Engineer: The starting design is an 84-residue minibinder against electron transfer flavoprotein subunit beta.

Target: MSQLRVLVGCKRVIDYAVKVRVKPDKTGVVKEGVKHSMNPFDEIALEEAVRLKEKQVASEVIAVSCGPQACQETLRTALAMGADRALHVEVSGSEYEGLLPLGVAKILAALVKKEEANLVVLGKQAIDDDCNQTGQMLAALLDWPQATFASAVSVEGEGLAVTREVDGGLENVRLSLPAVVTADLRLNEPRYATLPNIMV

Binder: SRLKWVMFTLKVEGGRFHIIVEGYATKKERERILAETARLFFGDEPDLSISVEADSDEEDEMANFTIRFSAPASVLERLLAELN

In silico complex, binder last:
């Protein structure tokens, strides 16, 4: 069984407690004067990738974030949670404000190919952007199978067994690897960041 | 023995594509990172420049380091075109 090389998208989002307003020109959401943190679903995705590494099913966990320099704080959290490497794709100003799910998916696809990742785990959607298509677009760009709303993931043979949260209950599916998985909140409970994972 | 970390920053600035690698690792590990990054992202790009800074050159010591890659922005365009 080949060990997984897992890429995790870690999107910087508005802190839960801060206000969000629609811009006067209706072009987007005002994120002024607010604290940014990692998307909670992406914390769950990262935790699952780290657990796969702890089970010795994955050999490497790579955290990726696209956005301004402040995204480096999000990635430092990912490293403290156990990611092996962090990839910051720096985009700022109006380019960041206009970054759409397709653009993110294209960046992730290029990185997946360059890093030779065989599993991508993402949160199911960003809280502050209300777009849930990044995983679908990424899977299409890579021509990989996808499982969404995952509440359990395990490696079985040369593929994945995934339990999904669907209307009315649970659905069990099996996917070939390589694959894209999007996390449901029930997948796990993320660990606290620990200083030993970053210590110098 | 000691924990390592590596962060890659990819950006376009001044008409050039940059990869900046920062981390805490042994000399062997950062040399591997340099070689792999050059191969994977830049290949045989003739206008690639690379600089390396580290706070120690001792083989077995963990050290803070920075590697800076700079190449024409067209390198990024080629990477994105590989999706098609």
């Amino acid at each position: 069984m080949s060990q997984l090389r897992v890429l995790v998208g870690c999107k910087r989002v508005i802190d839960y407690a801060v206000k969000v307003r629609v811009k006067p020109d209706k072009t987007g959401v005002v994120k002024e004067g607010v604290k940014h943190s990692m998307n909670p679903f992406d914390e769950i995705a990262l935790e699952e990738a780290v657990r796969l590494k702890e089970k010795q099913v994955a050999s490497e966990v790579i955290a990726v974030s696209c956005g301004p320099q402040a995204c480096q704080e999000t990635l430092r959290t990912a490293l403290a949670m156990g990611a092996d490497r962090a990839l910051h794709v720096e985009v700022s100003g109006s380019e960041y404000e206009g970054l759409l799910p397709l653009g993110v998916a294209k960046i992730l696809a290029a990185l997946v190919k360059k890093e030779e990742a065989n599993l991508v785990v993402l949160g199911k959607q960003a809280i502050d952007d209300d777009c849930n298509q990044t995983g679908q677009m990424l899977a299409a760009l890579l021509d990989w199978p996808q499982a969404t709303f995952a509440s359990a993931v395990s490696v079985e043979g040369e593929g994945l067994a995934v339990t999904r949260e669907v209307d009315g209950g649970l659905e069990n599916v099996r996917l070939s690897l390589p694959a894209v998985v999007t996390a449901d909140l029930r997948l796990n409970e993320p660990r606290y960041a620990t200083l030993p994972n970053i210590m110098v | 023995s000691r924990l390592k970390w590596v962060m890659f920053t990819l950006k376009v600035e001044g008409g050039r594509f940059h990869i900046i690698v920062e981390g805490y690792a042994t000399k062997k590990e950062r040399e591997r990172i340099l070689a792999e990054t050059a191969r994977l992202f830049f290949g045989d790009e003739p206008d690639l420049s690379i600089s390396v800074e580290a706070d120690s050159d001792e083989e077995d010591e963990m050290a803070n380091f920075t590697i800076r890659f700079s190449a024409p922005a067209s390198v990024l365009e080629r990477l994105l075109a590989e999706l098609n």

How does it sit?

Analyst: Every structure and effect here is computed, not measured. The binder's first strand pairs with a target strand, with backbone hydrogen bonds from Val6, Phe8 and Leu10 to target Ala86, His88 and Glu90. Binder Trp5 and Met7 rest against the target helix bearing Gln72, Leu75 and Leu79. Both binder helices meet another target helix around Lys114.

Engineer: How does L3H+F41Q bind compared with this parent?

Analyst: Binder Leu3, in a loop, touches target Asn197, and Phe41, in the first helix, touches target Lys114. The candidate is predicted to bind about as the parent does. His3 has no stable partner, Gln41 only grazes Lys114, and binder Glu82 loses its salt bridge to that lysine, so these contacts seem dispensable here.

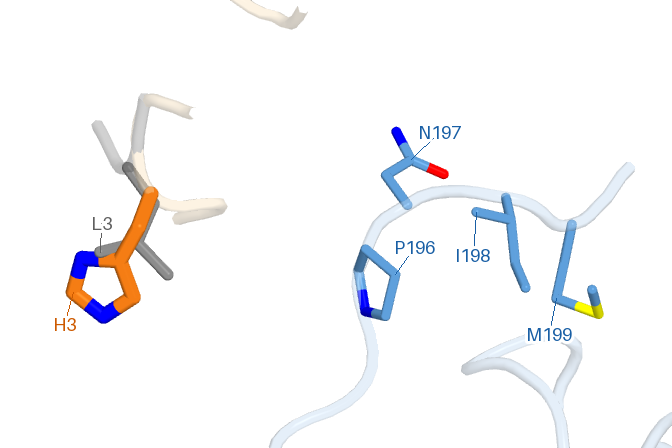
L3H near target Pro196 to Met199, with the old side chain gray, the new one orange and target residues blue. These views use one predicted model apiece and draw its polar contacts as dashes; the text follows the consensus of the predictions, so the two can differ.

Engineer: Is binding better after W5Y, or not?

Analyst: Binder Trp5, on the first strand, lies against target Leu79. Predicted binding is worse. The candidate has no reliable placement, but the smaller, more polar ring may cover that leucine less well in this parent.

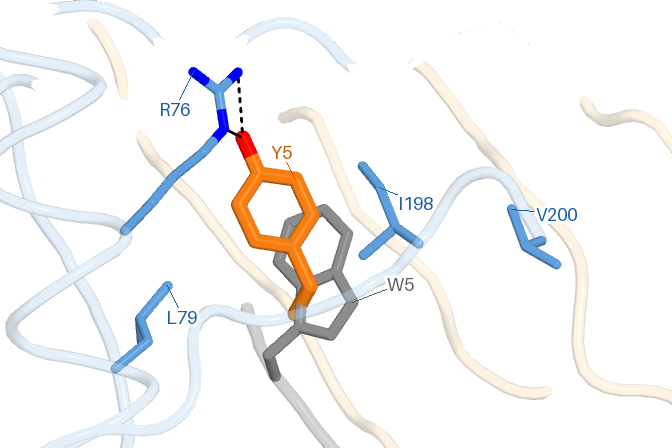
W5Y beside target Arg76, Leu79, Ile198 and Val200.

Engineer: Quick check on L10V: gain, loss, or wash?

Analyst: Binder Leu10 pairs through its backbone with target His88 and Glu90. A predicted loss. Valine keeps those bonds and touches target Ile107, and new polar contacts reach target Glu90 and Glu95, while binder Glu82 loses its salt bridge. These contacts don't readily explain the decline.

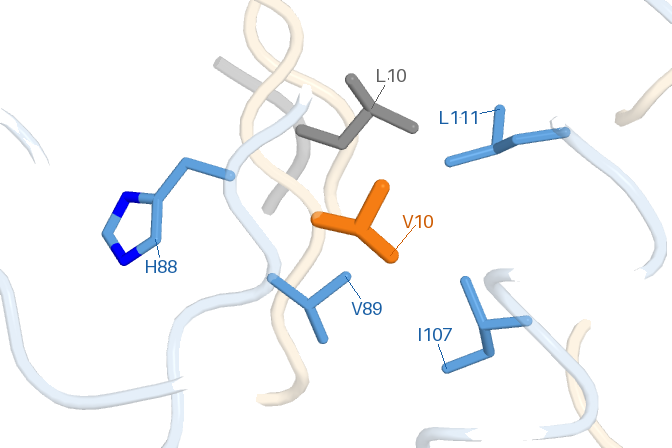
L10V among target His88, Val89, Ile107 and Leu111.

Engineer: Would you label R2N+L80D gain, loss, or neutral?

Analyst: Binder Arg2, in a loop, hydrogen-bonds to the backbone of target Val200, and Leu80, in the second helix, skims target Ala110. A large predicted loss. No dependable complex emerges, and neither replacement can be blamed alone.

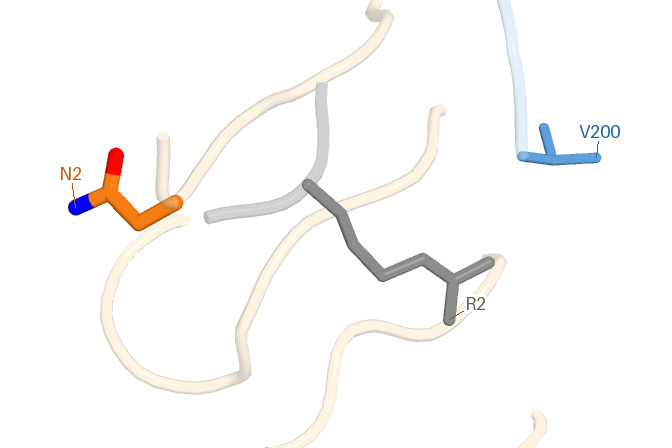
R2N near target Val200, overlaid on the parent's pose.

Engineer: How does F8R+L10P compare with the parent?

Analyst: Both binder positions pair with the target strand, and Phe8 also covers target Leu87. Binding is predicted to be far weaker, with no settled pose. Proline lacks the amide hydrogen used in strand pairing, and arginine puts charge beside a leucine, so either could be responsible.

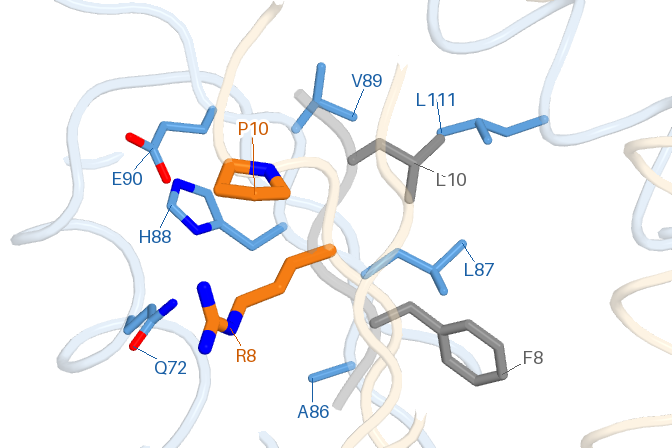
F8R+L10P along target Ala86 to Glu90, overlaid on the parent's pose.

Engineer: Does L3V improve binding, or not?

Analyst: Binder Leu3 leans on target Asn197. Predicted binding is essentially unchanged. Valine merely brushes target Ile198, suggesting that the leucine's contact contributes little.

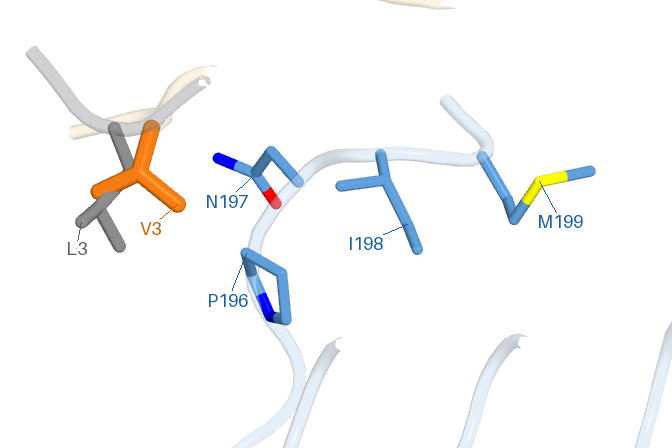
L3V near target Pro196 to Met199.

Engineer: And M7Q+E82A: gain, loss, or wash?

Analyst: Binder Met7 nestles among target Gln72, Leu75 and Ala86, while Glu82, in the second helix, bridges to target Lys114. A heavy predicted loss, leaving no trustworthy pose. That bridge also disappears in L3H+F41Q at little cost, so I suspect the loss of methionine's nonpolar packing, though the pair doesn't isolate it.

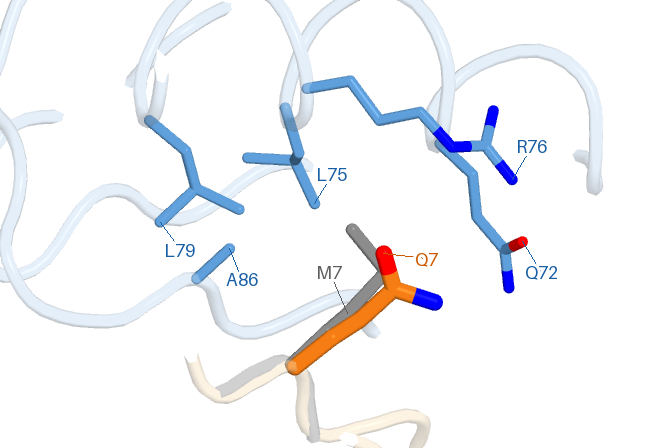
M7Q among target Gln72, Leu75 and Ala86, overlaid on the parent's pose.

Engineer: Which label fits L40R: gain, loss, or neutral?

Analyst: Binder Leu40, in the first helix, hydrogen-bonds through its backbone to target Lys114. A predicted gain, and this becomes the parent. Arg40 lies along Lys114 and forms a salt bridge with target Glu115, while binder Phe41 reaches target Leu111. Those additions apparently outweigh repulsion from nearby target Arg5 and Arg85.

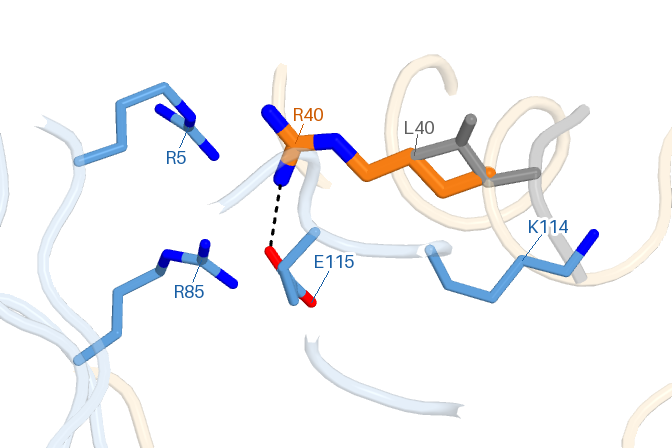
L40R with target Arg5, Arg85, Lys114 and Glu115.

Engineer: How does R2I+L80D bind relative to the new parent?

Analyst: Here binder Arg2 rests on target Met199, and Leu80 just reaches target Lys106. Modelled binding is about the same, so the parent stays. Ile2 grazes target Ile198 and Val200, Asp80 has no lasting contact, and binder Leu79 picks up target Ala110. L80D is thus tolerable here, and the contrast with R2N+L80D could reflect either position 2 or the changed parent.

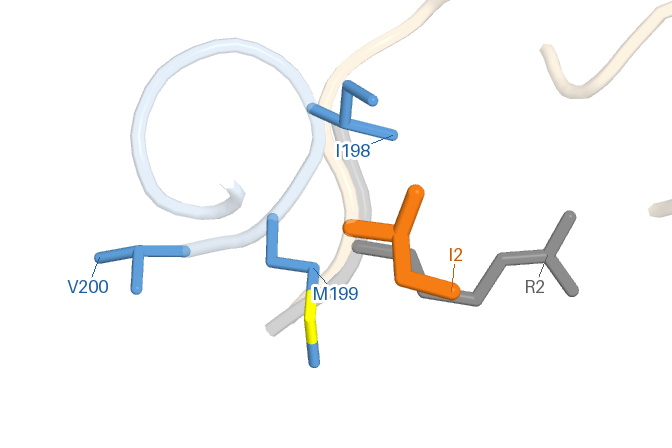
R2I beside target Ile198, Met199 and Val200.

Engineer: Is binding any better with L10D?

Analyst: Binder Leu10 still pairs with target His88 and Glu90. No, it is predicted to be far worse. The placement is uncertain, but a charge near nonpolar target Val89 and Leu111 is probably costly.

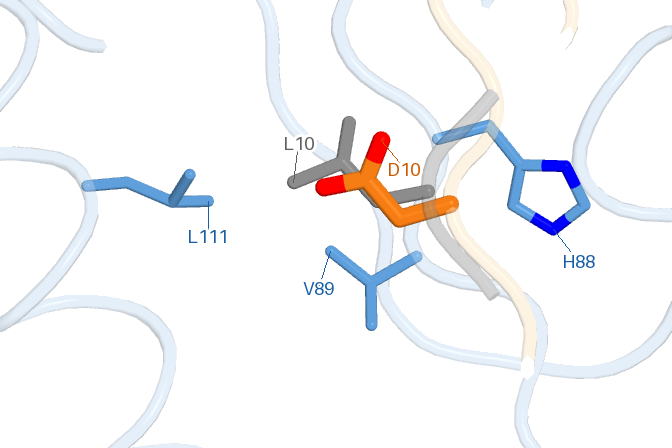
L10D near target His88, Val89 and Leu111.

Engineer: Gain, loss, or wash for T9H+L10N?

Analyst: Binder Thr9 hydrogen-bonds to target Gln72 and touches His88, next to binder Leu10's backbone pairing. A large computed loss, without a convincing pose. A polar residue at position 10 may be the trouble again, but histidine could also disrupt the threonine's contacts.

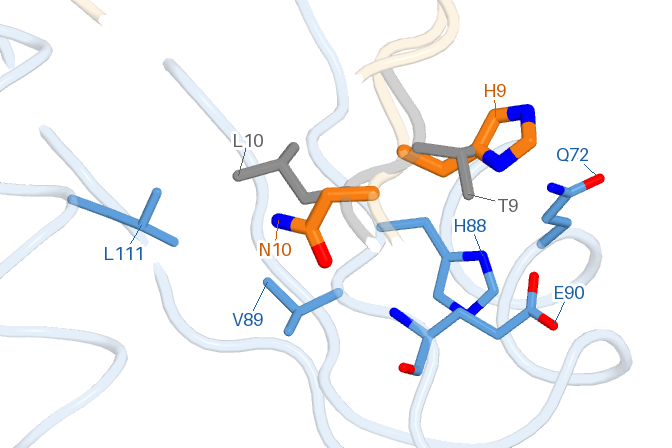
T9H+L10N near target Gln72, His88 and Glu90, overlaid on the parent's pose.

Engineer: How would you label L79M?

Analyst: The binder's own Leu79, in the second helix, sits against target Lys114. A gain in predicted binding, carried forward with L40R. Met79 touches both Ala110 and Lys114 on the target, although binder Thr9 lets go of target His88. The longer, flexible side chain may fit the helix surface better.

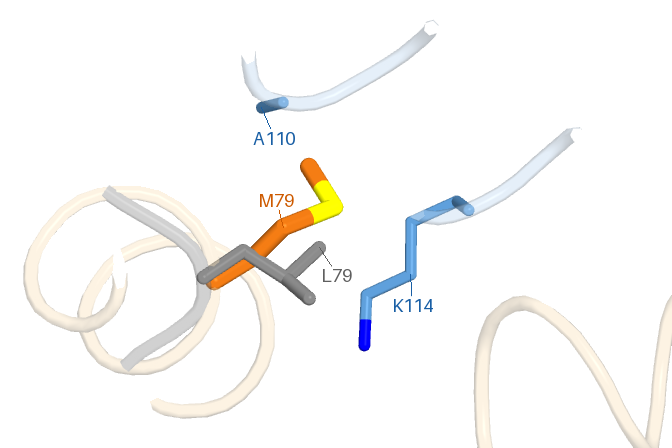
L79M against target Ala110 and Lys114.

Engineer: Describe K11N against that parent.

Analyst: Binder Lys11, on the first strand, lies against target Glu90. The candidate is expected to bind much like the parent and isn't kept. Asn11 hydrogen-bonds to the same glutamate, plausibly an even trade.

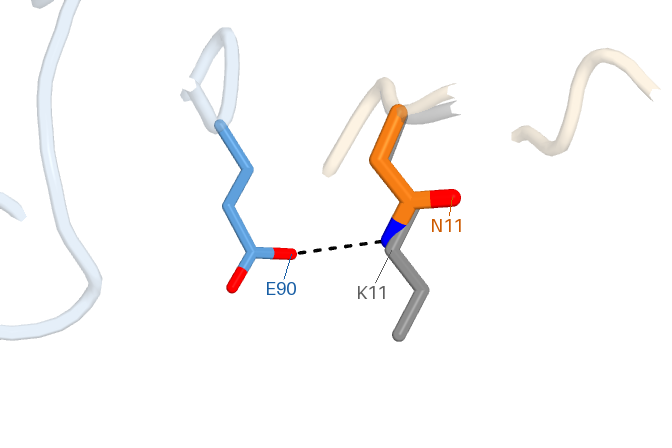
K11N beside target Glu90.

Engineer: Is binding better after R40E, or not?

Analyst: Binder Arg40 contacts target Lys114 and Glu115, close to target Arg5 and Arg85. Predicted binding is much worse. Glu40 makes only a backbone hydrogen bond to Lys114. Binder Arg39 also loses a salt bridge to target Glu116, and binder Phe41 leaves Glu115. Despite the target's nearby arginines, its glutamates seem to decide which charge suits this position.

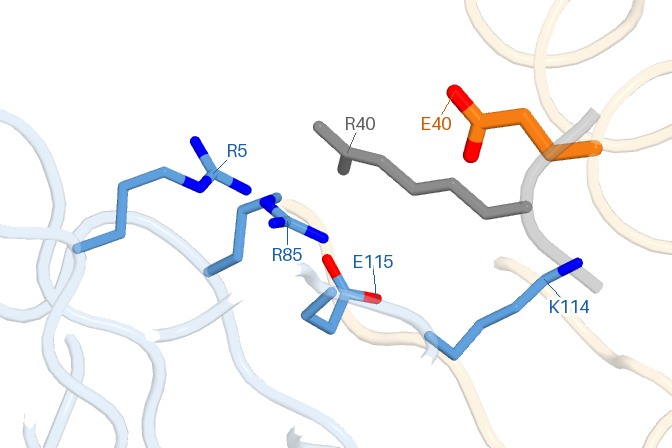
R40E with target Arg5, Arg85, Lys114 and Glu115.

Engineer: Quick check on W5Y+V6Y: gain, loss, or wash?

Analyst: Binder Trp5 covers target Leu79, and Val6 pairs with target Ala86. A predicted wash, so the parent stands. Tyr5 touches target Leu79 and Ile198, while Tyr6 keeps the pairing and leans on target Arg85. Either Tyr6 or the improved parent might offset the penalty seen with W5Y alone.

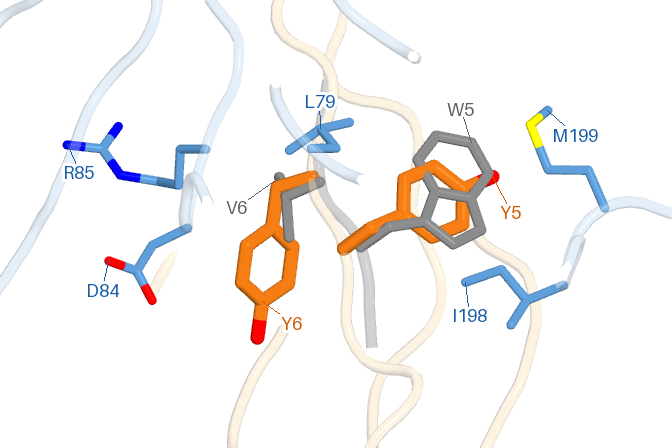
W5Y+V6Y near target Leu79, Arg85 and Ile198.

Engineer: Is L3R+F8M a gain, a loss, or neutral?

Analyst: In this parent, binder Leu3 has no consistent contact, while Phe8 covers target Arg85 and Leu87 and pairs with Ala86 and His88. A predicted gain, and both replacements are kept. Met8 retains the pairing and Leu87 but leaves Arg85, and Arg3 lightly touches target Leu79, Ala80 and Pro196. The contacts offer no clear explanation, and neither replacement can be credited alone.

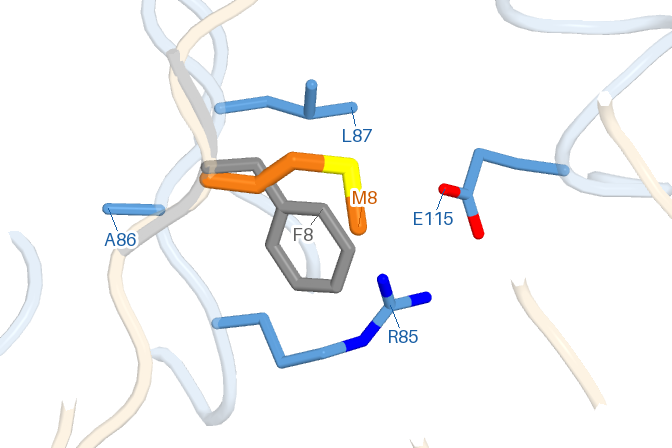
F8M with target Arg85, Ala86, Leu87 and Glu115.

Engineer: Which design is best overall?

Analyst: L3R+F8M+L40R+L79M, which has a confidently modelled interface and is predicted to bind far better than the start.

Its sequence: SRRKWVMMTLKVEGGRFHIIVEGYATKKERERILAETARRFFGDEPDLSISVEADSDEEDEMANFTIRFSAPASVLERMLAELN

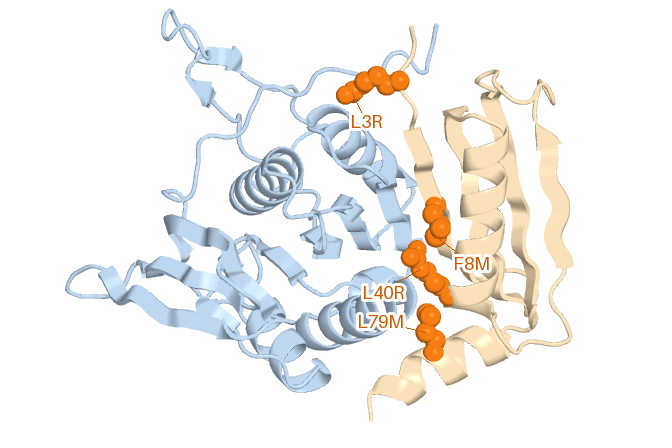
The final complex, with the target pale blue, the binder pale orange and side chains that differ from the start as orange spheres.

Engineer: What does this target want from a binder?

Analyst: The predictions favor a strand paired with target Ala86, His88 and Glu90 through binder positions 6, 8 and 10. Its side chains are best largely nonpolar: an aromatic at 5, most safely tryptophan, methionine at 7, methionine or phenylalanine at 8, and leucine at 10. On the binder's helices, they favor arginine at 40 facing target Glu115, and methionine at 79 across target Ala110 and Lys114. Binder positions 3 and 11 look more forgiving. They disfavor glutamate at 40, aspartate or even valine at 10, and combinations that put proline or polar side chains in place of the strand's nonpolar residues at 7, 8 and 10.